Side-chain swaps in a minibinder against a fungal chromo shadow domain protein

A helical tyrosine, with an isoleucine and several glutamates nearby and a short strand beyond, marked the binding site on the target, a chromo shadow domain-containing protein from Mucor circinelloides f. lusitanicus. All structures and binding effects were computed rather than measured, and may be mistaken.

Target sequence: MKKNMEHIPDYMVKLGYQFPTHWPNKKTEWDVDVKKVCVQASPIDAKVRFTYLEWNNGEKTIHSMKEAHEMIPEKLIHYYEERLQFV

Starting binder, 91 residues: MSELEKAFAELQKAAEEAVKNNPELKEFTAELEEDEKTGVITLTLSAKYVDSPEEAELIIQTTSREVLALAIRRLAALIKRGAKLPKNFSQ

Co-folded model of the target and the binder:
Amino acid sequence: MKKNMEHIPDYMVKLGYQFPTHWPNKKTEWDVDVKKVCVQASPIDAKVRFTYLEWNNGEKTIHSMKEAHEMIPEKLIHYYEERLQFV
Amino acid sequence: MSELEKAFAELQKAAEEAVKNNPELKEFTAELEEDEKTGVITLTLSAKYVDSPEEAELIIQTTSREVLALAIRRLAALIKRGAKLPKNFSQ
Repeated sequence: MKKNMEHIPDYMVKLGYQFPTHWPNKKTEWDVDVKKVCVQASPIDAKVRFTYLEWNNGEKTIHSMKEAHEMIPEKLIHYYEERLQFV
Repeated sequence: MSELEKAFAELQKAAEEAVKNNPELKEFTAELEEDEKTGVITLTLSAKYVDSPEEAELIIQTTSREVLALAIRRLAALIKRGAKLPKNFSQ
């Protein structure tokens, strides 16, 4: 886990985002319990991306793109749709 | 053609029509790449405007062909309705 911290923007660390170590993924409905989603490229390697989740209980976690697309595909699609704007 | 390939063709067509219908938009392109070793599929959607040197990009990387096809169809539908990548957008 220490070697992955280089890829996390400092402001995300200050906001409280952490890689989960005790995440109880079996009992949580990601679609129900995830409040916010965003995707960020690493500040040191634009080819490395992570998904940043805020949960309804206030927890903030970092996940791989693979895991996020498997668990909350609709929320990610909505996030991608929000990147387009009607002007 | 697979569902992903059909969705990608729709996105390419939507992007091409957007360029034709929008004089401020110099380029709007979609690229799809699959890494055969990892199975990771990358969609890159890029826009360049006539009054800006910067490119805007939206990049999606996933191993799920079904999720990507759905995402692509949703994006294509928005682009057909006039949605755009903002000039300074980057992921």

The binder laid its second helix across target P73, I77, Y80 and L84. Its third strand also covered target Y80, and its fourth paired with the backbone of target Q85. Each mutant was made from and compared with the baseline, the best design up to that point.

With G82A+A83S included, the binder was expected to underperform the baseline. Binder A83, in the fourth strand, had rested against target L84 and F86, whereas serine made no steady contact. The new A82 reached target F86, but the backbone hydrogen bond to target Q85 disappeared. A hydroxyl may suit this nonpolar patch poorly, although neither swap was tested alone.

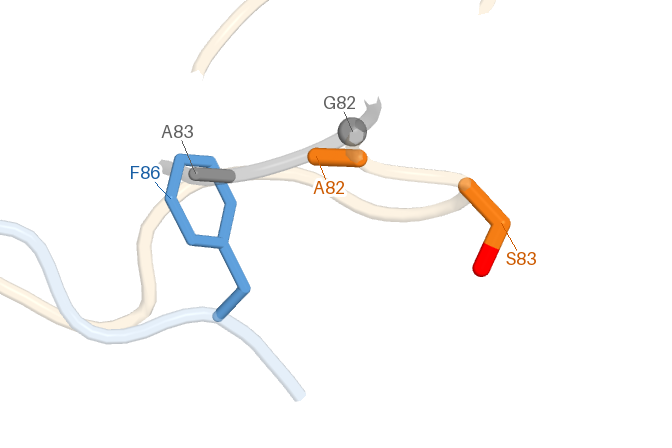
G82A+A83S beside target F86, with the old binder laid onto the new pose, old side chains gray, new ones orange and target residues blue. The close-ups each come from a single predicted structure, whose polar contacts are dashed; the text goes by what most predictions agree on, which may be fewer bonds.

A83M was predicted to leave binding about unchanged and was not kept. Methionine preserved the contacts with target L84 and F86 and added Q85, but binder L78 and R81 lost touch with target F86, perhaps cancelling any gain.

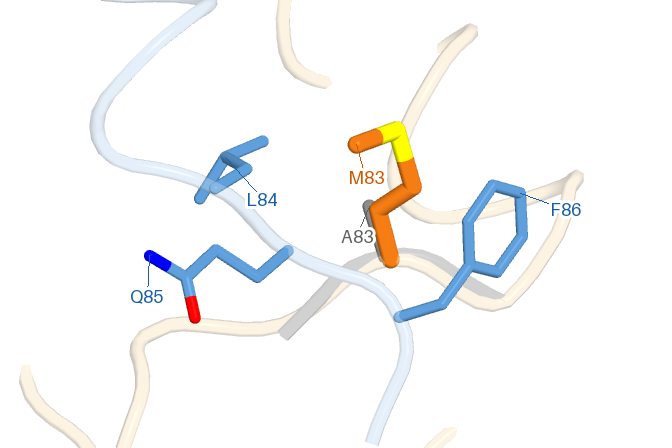
A83M beside target L84, Q85 and F86.

The L75F+R81M swaps severely compromised predicted affinity. In the second helix, binder L75 had lain against target Y80 and L84, and binder R81 against target F86. The mutant could not be placed reliably, so crowding by the rigid phenyl ring was only a possible cause.

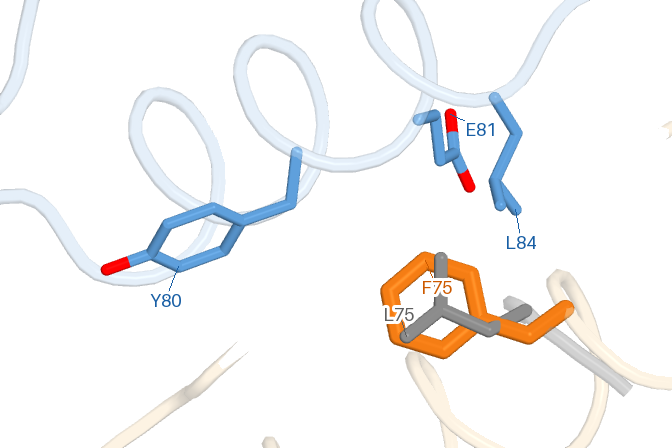
L75F beside target Y80, E81 and L84.

A binder carrying I60E was expected to fall far short of the baseline. The isoleucine, in the third strand, had covered target Y80, and with glutamate no convincing complex emerged. Burying a carboxylate against that ring was probably costly.

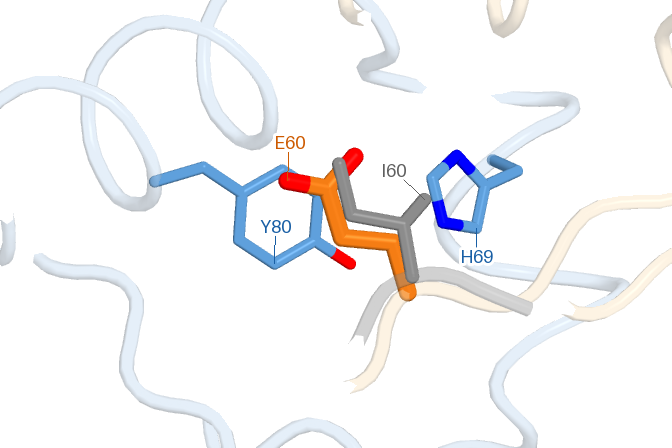
I60E beside target H69 and Y80.

In the computational screen, L75F+A83E greatly weakened binding. Both original side chains had touched target L84, and the mutant's binding mode was uncertain. Extra bulk in the helix, a charge on the nonpolar patch, or both could have been responsible.

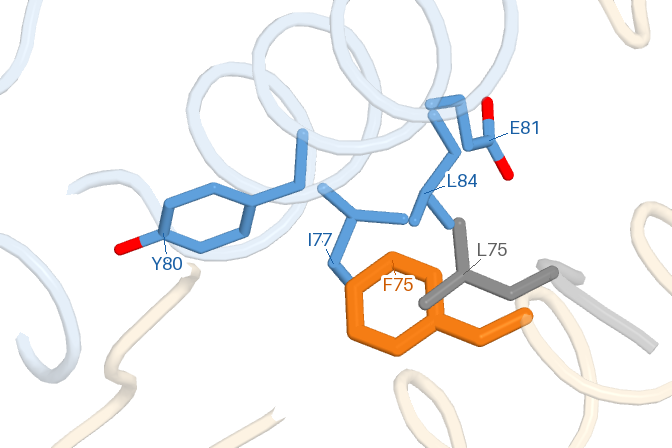
L75F beside target I77, Y80, E81 and L84.

The I60L+G82E+K84R+F89H combination sharply reduced modelled affinity. It altered binder residues that had met target Y80, Q85 and R83, along with a loop glycine near target F86. With no dependable structure, the loss could not be traced to any one swap.

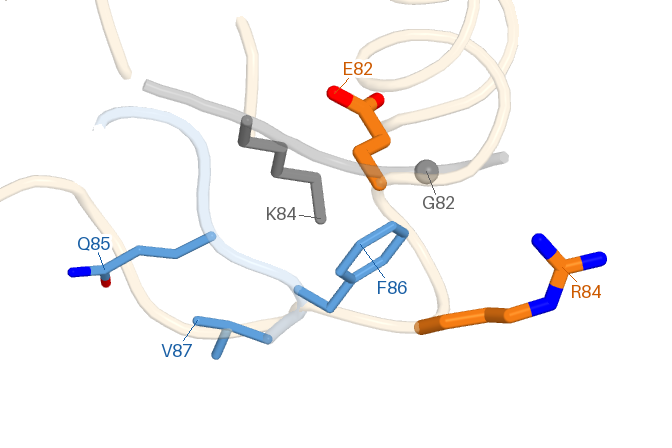
K84R and G82E beside target Q85, F86 and V87, with the mutant laid onto the earlier design's pose.

With A71V+K84T, the binder was predicted to trail the baseline. Binder A71, in the second helix, had touched target I77, and valine also reached target Y80. Threonine kept the backbone bond to target Q85, and binder R74 gained a salt bridge to target E81. These contacts did not explain the decline.

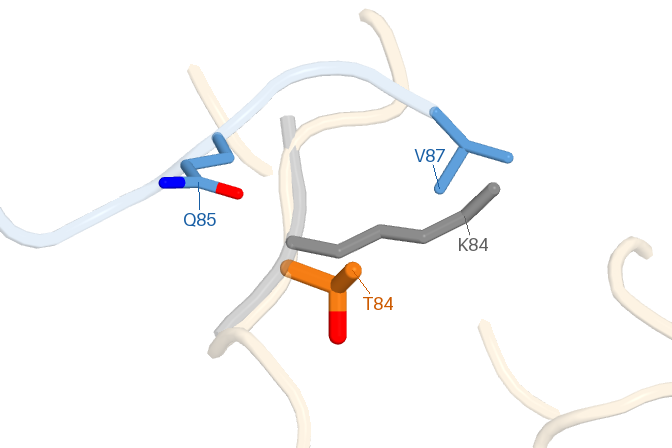
K84T beside target Q85 and V87.

K84V was predicted to strengthen binding and became the baseline. Valine retained the backbone bond to target Q85 and added contact with target V87. Its branched, nonpolar side chain favors strands and may have steadied the pairing. Elsewhere, binder T62 hydrogen-bonded to target H69, binder V67 touched that histidine, and binder R74 bridged to target E81, though the latter two contacts had appeared before without a net benefit.

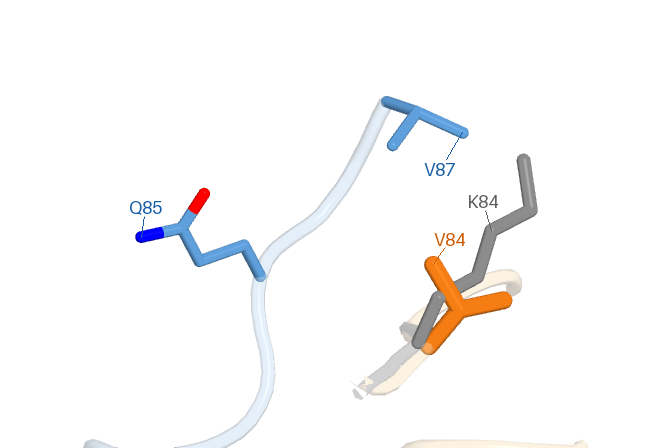
K84V beside target Q85 and V87.

The I59V+F89V swaps boosted computed affinity and were carried forward. Binder V59 still met target R49, while V89, in the terminal loop, only grazed target R83. Binder Q61 gained contact with target R49 and a hydrogen bond to the backbone of target K47. The third strand may have settled closer, but the swaps were not separated.

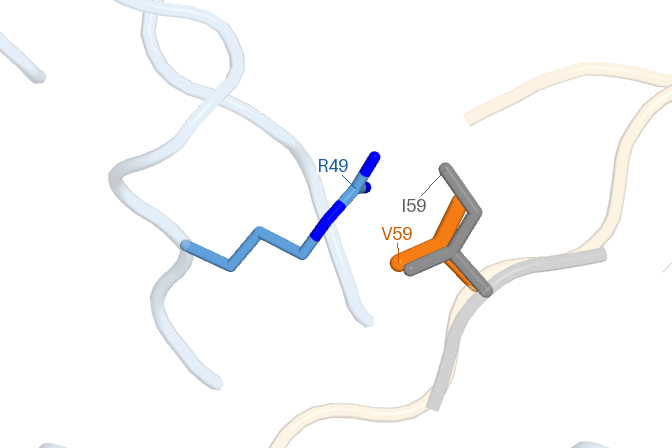
I59V beside target R49.

With E36K, the binder was expected to track the baseline closely, and the swap was not kept. Neither side chain at this loop position contacted the target steadily, which probably explained the tolerance of a charge reversal.

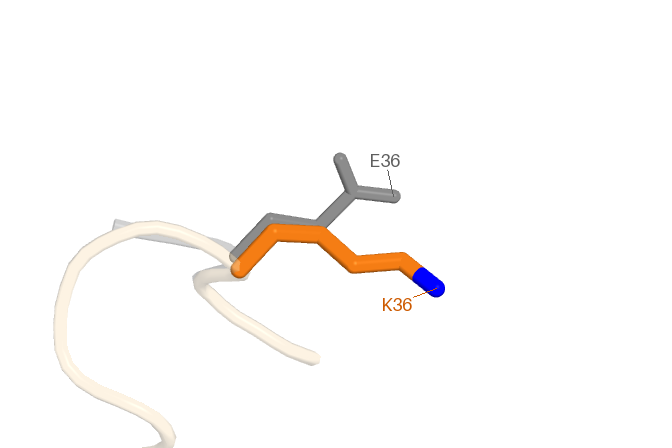
E36K, with no target residue close enough to be drawn.

A30V+L78A+I79F+A83L was predicted to weaken binding greatly. Binder L78 had spanned target E81, L84 and F86, whereas alanine merely brushed target L84. Binder F79 and L83 kept their predecessors' partners, and position 30 stayed off the interface. Binder L75 also lost target Y80 and E81, and the hydrogen bond to target K47 vanished. Redistributing bulk may have unseated the helix.

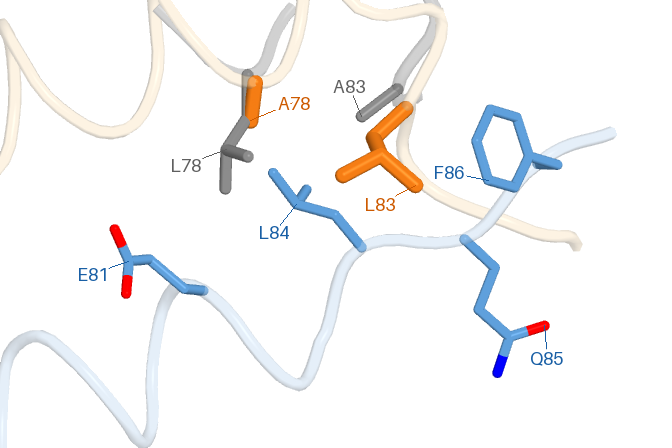
A83L and L78A beside target E81, L84, Q85 and F86.

The R74Y swap badly compromised modelled affinity. The arginine, in the second helix, had formed salt bridges with target E74 and E81 while lying across target I77. The mutant gave no trustworthy complex, plausibly because a neutral ring could not complement those two acids.

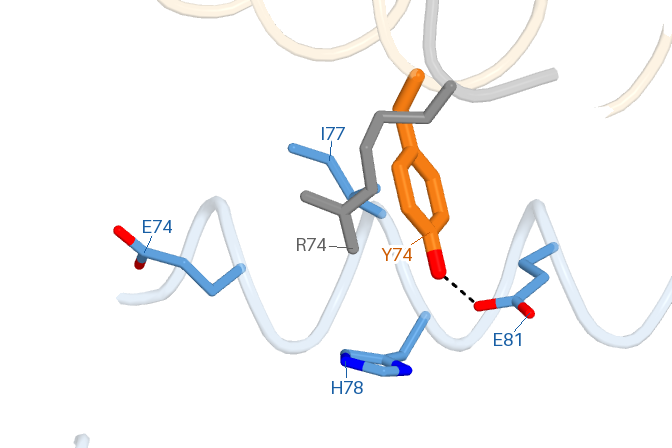
R74Y beside target E74, I77, H78 and E81.

With V67I+A71F, the binder was expected to perform far below the baseline. Phenylalanine touched target H69, P73, L76, I77 and Y80, but binder position 67 lost target P73 and binder L70 lost target I77. The ring may have propped the helices apart despite its many contacts.

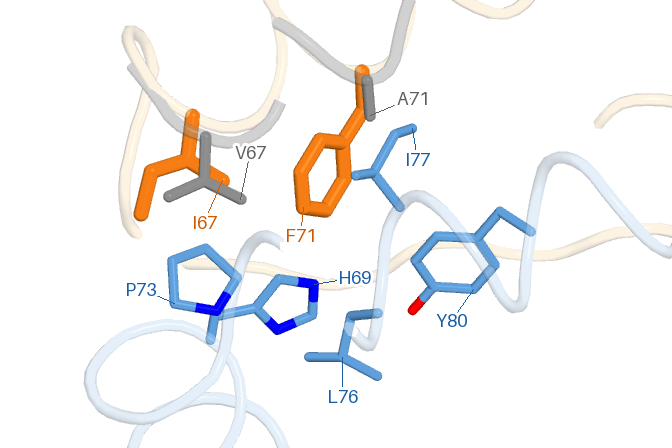
A71F and V67I beside target H69, P73, L76, I77 and Y80.

In the computational screen, L45F+L58E+I60T+R74E weakened binding drastically and left the pose unresolved. Binder L45 had scarcely reached target L84, but binder L58 and I60 had both covered target Y80. Making that cover polar, and placing an acid opposite target E74 and E81, were both likely liabilities.

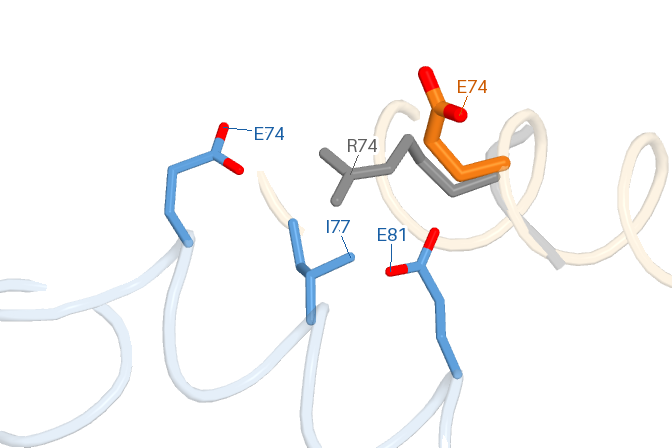
R74E beside target E74, I77 and E81, with the mutant laid onto the earlier design's pose.

The I60L+A71Y pair cut predicted affinity steeply. Leucine still touched target Y80, and tyrosine hydrogen-bonded to target H69 while contacting target P73, I77 and Y80. The contacts offered no explanation, although the result echoed the other mutants with a larger residue at binder position 71.

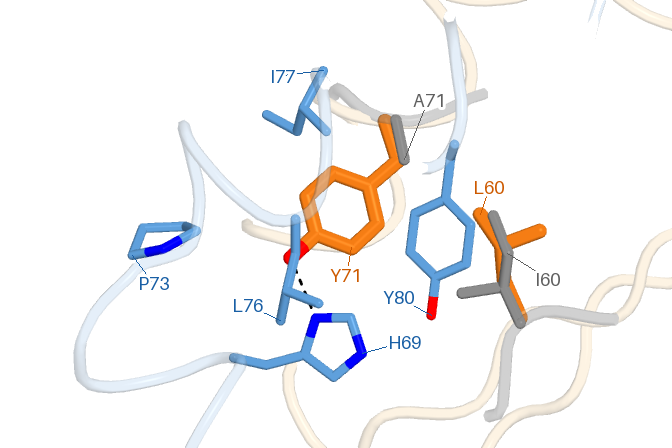
A71Y and I60L beside target H69, P73, L76, I77 and Y80.

With E16A+E54K+E55P+P86K, the binder was predicted to outbind the baseline, and it became the new one. Binder P86, in the loop after the fourth strand, had touched only target Q85. Lysine lay along target R83, L84 and Q85, hydrogen-bonded to the backbone of target E82, and paired backbone to backbone with target R83 despite their like charges. Unlike proline, lysine has a backbone NH, which may have extended the strand pairing. The other three swaps made no steady target contact but could have contributed.

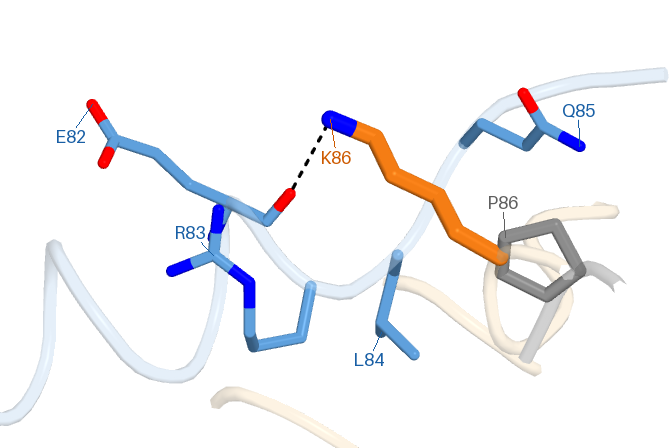
P86K beside target E82, R83, L84 and Q85.

L70R was predicted to leave binding essentially unchanged and was not retained. Arginine kept this helix position's contact with target I77 and added a salt bridge to target E74. The cost of taking the charges out of water may have offset their attraction.

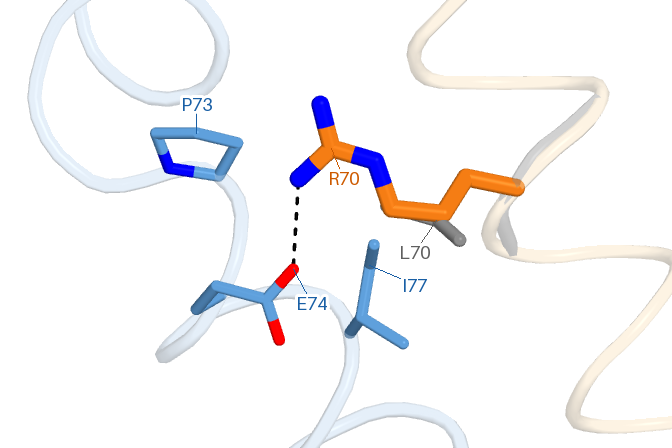
L70R beside target P73, E74 and I77.

The I60V+L70M+G82R+K86Y swaps greatly lowered computed affinity. Binder V60 and M70 kept their partners, but Y86 lost everything the lysine had held. The pose shifted, with binder R82 bonding to the backbone of target L84, new contacts forming around target V87, and binder L58 leaving target Y80 and R83. Removal of the lysine was a plausible but unisolated cause.

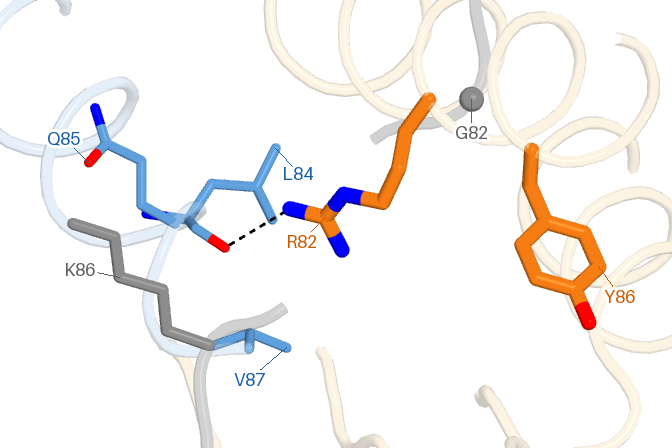
K86Y and G82R beside target L84, Q85 and V87, with the old binder laid onto the new pose.

The best design carried E16A+E54K+E55P+I59V+K84V+P86K+F89V. It had a confidently modelled interface and was predicted to bind far better than the starting binder.

Final sequence: MSELEKAFAELQKAAAEAVKNNPELKEFTAELEEDEKTGVITLTLSAKYVDSPKPAELVIQTTSREVLALAIRRLAALIKRGAVLKKNVSQ

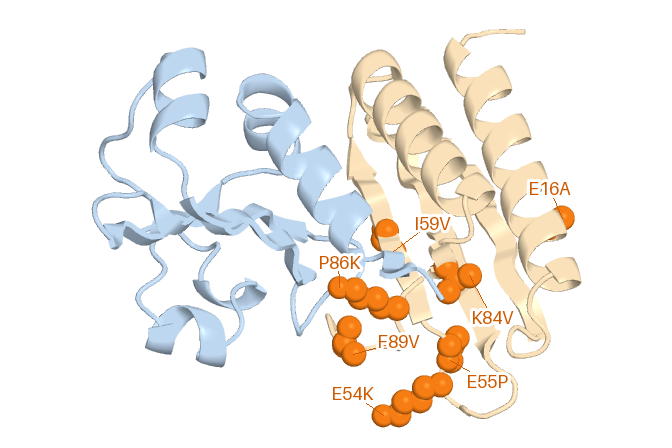
The final complex, with the target pale blue, the binder pale orange and side chains that differ from the start as orange spheres.

Overall, the predictions favored an aliphatic binder surface, with L58 and I60 over target Y80, L75 between target Y80 and L84, and L78 and A83 on target L84 and F86. They also favored a small residue at binder position 71 and arginine at 74, facing target E74 and E81. Gains came at the edges, with binder V84 and K86 along the target's terminal strand and with valines at 59 and 89, although only V84 was tested alone. The clearest things to avoid in the binder were an acid at 60 and loss of the arginine at 74. Combined swaps also argued against bulk at 71 or 75, a shortened side chain at 78 and polarity at 83.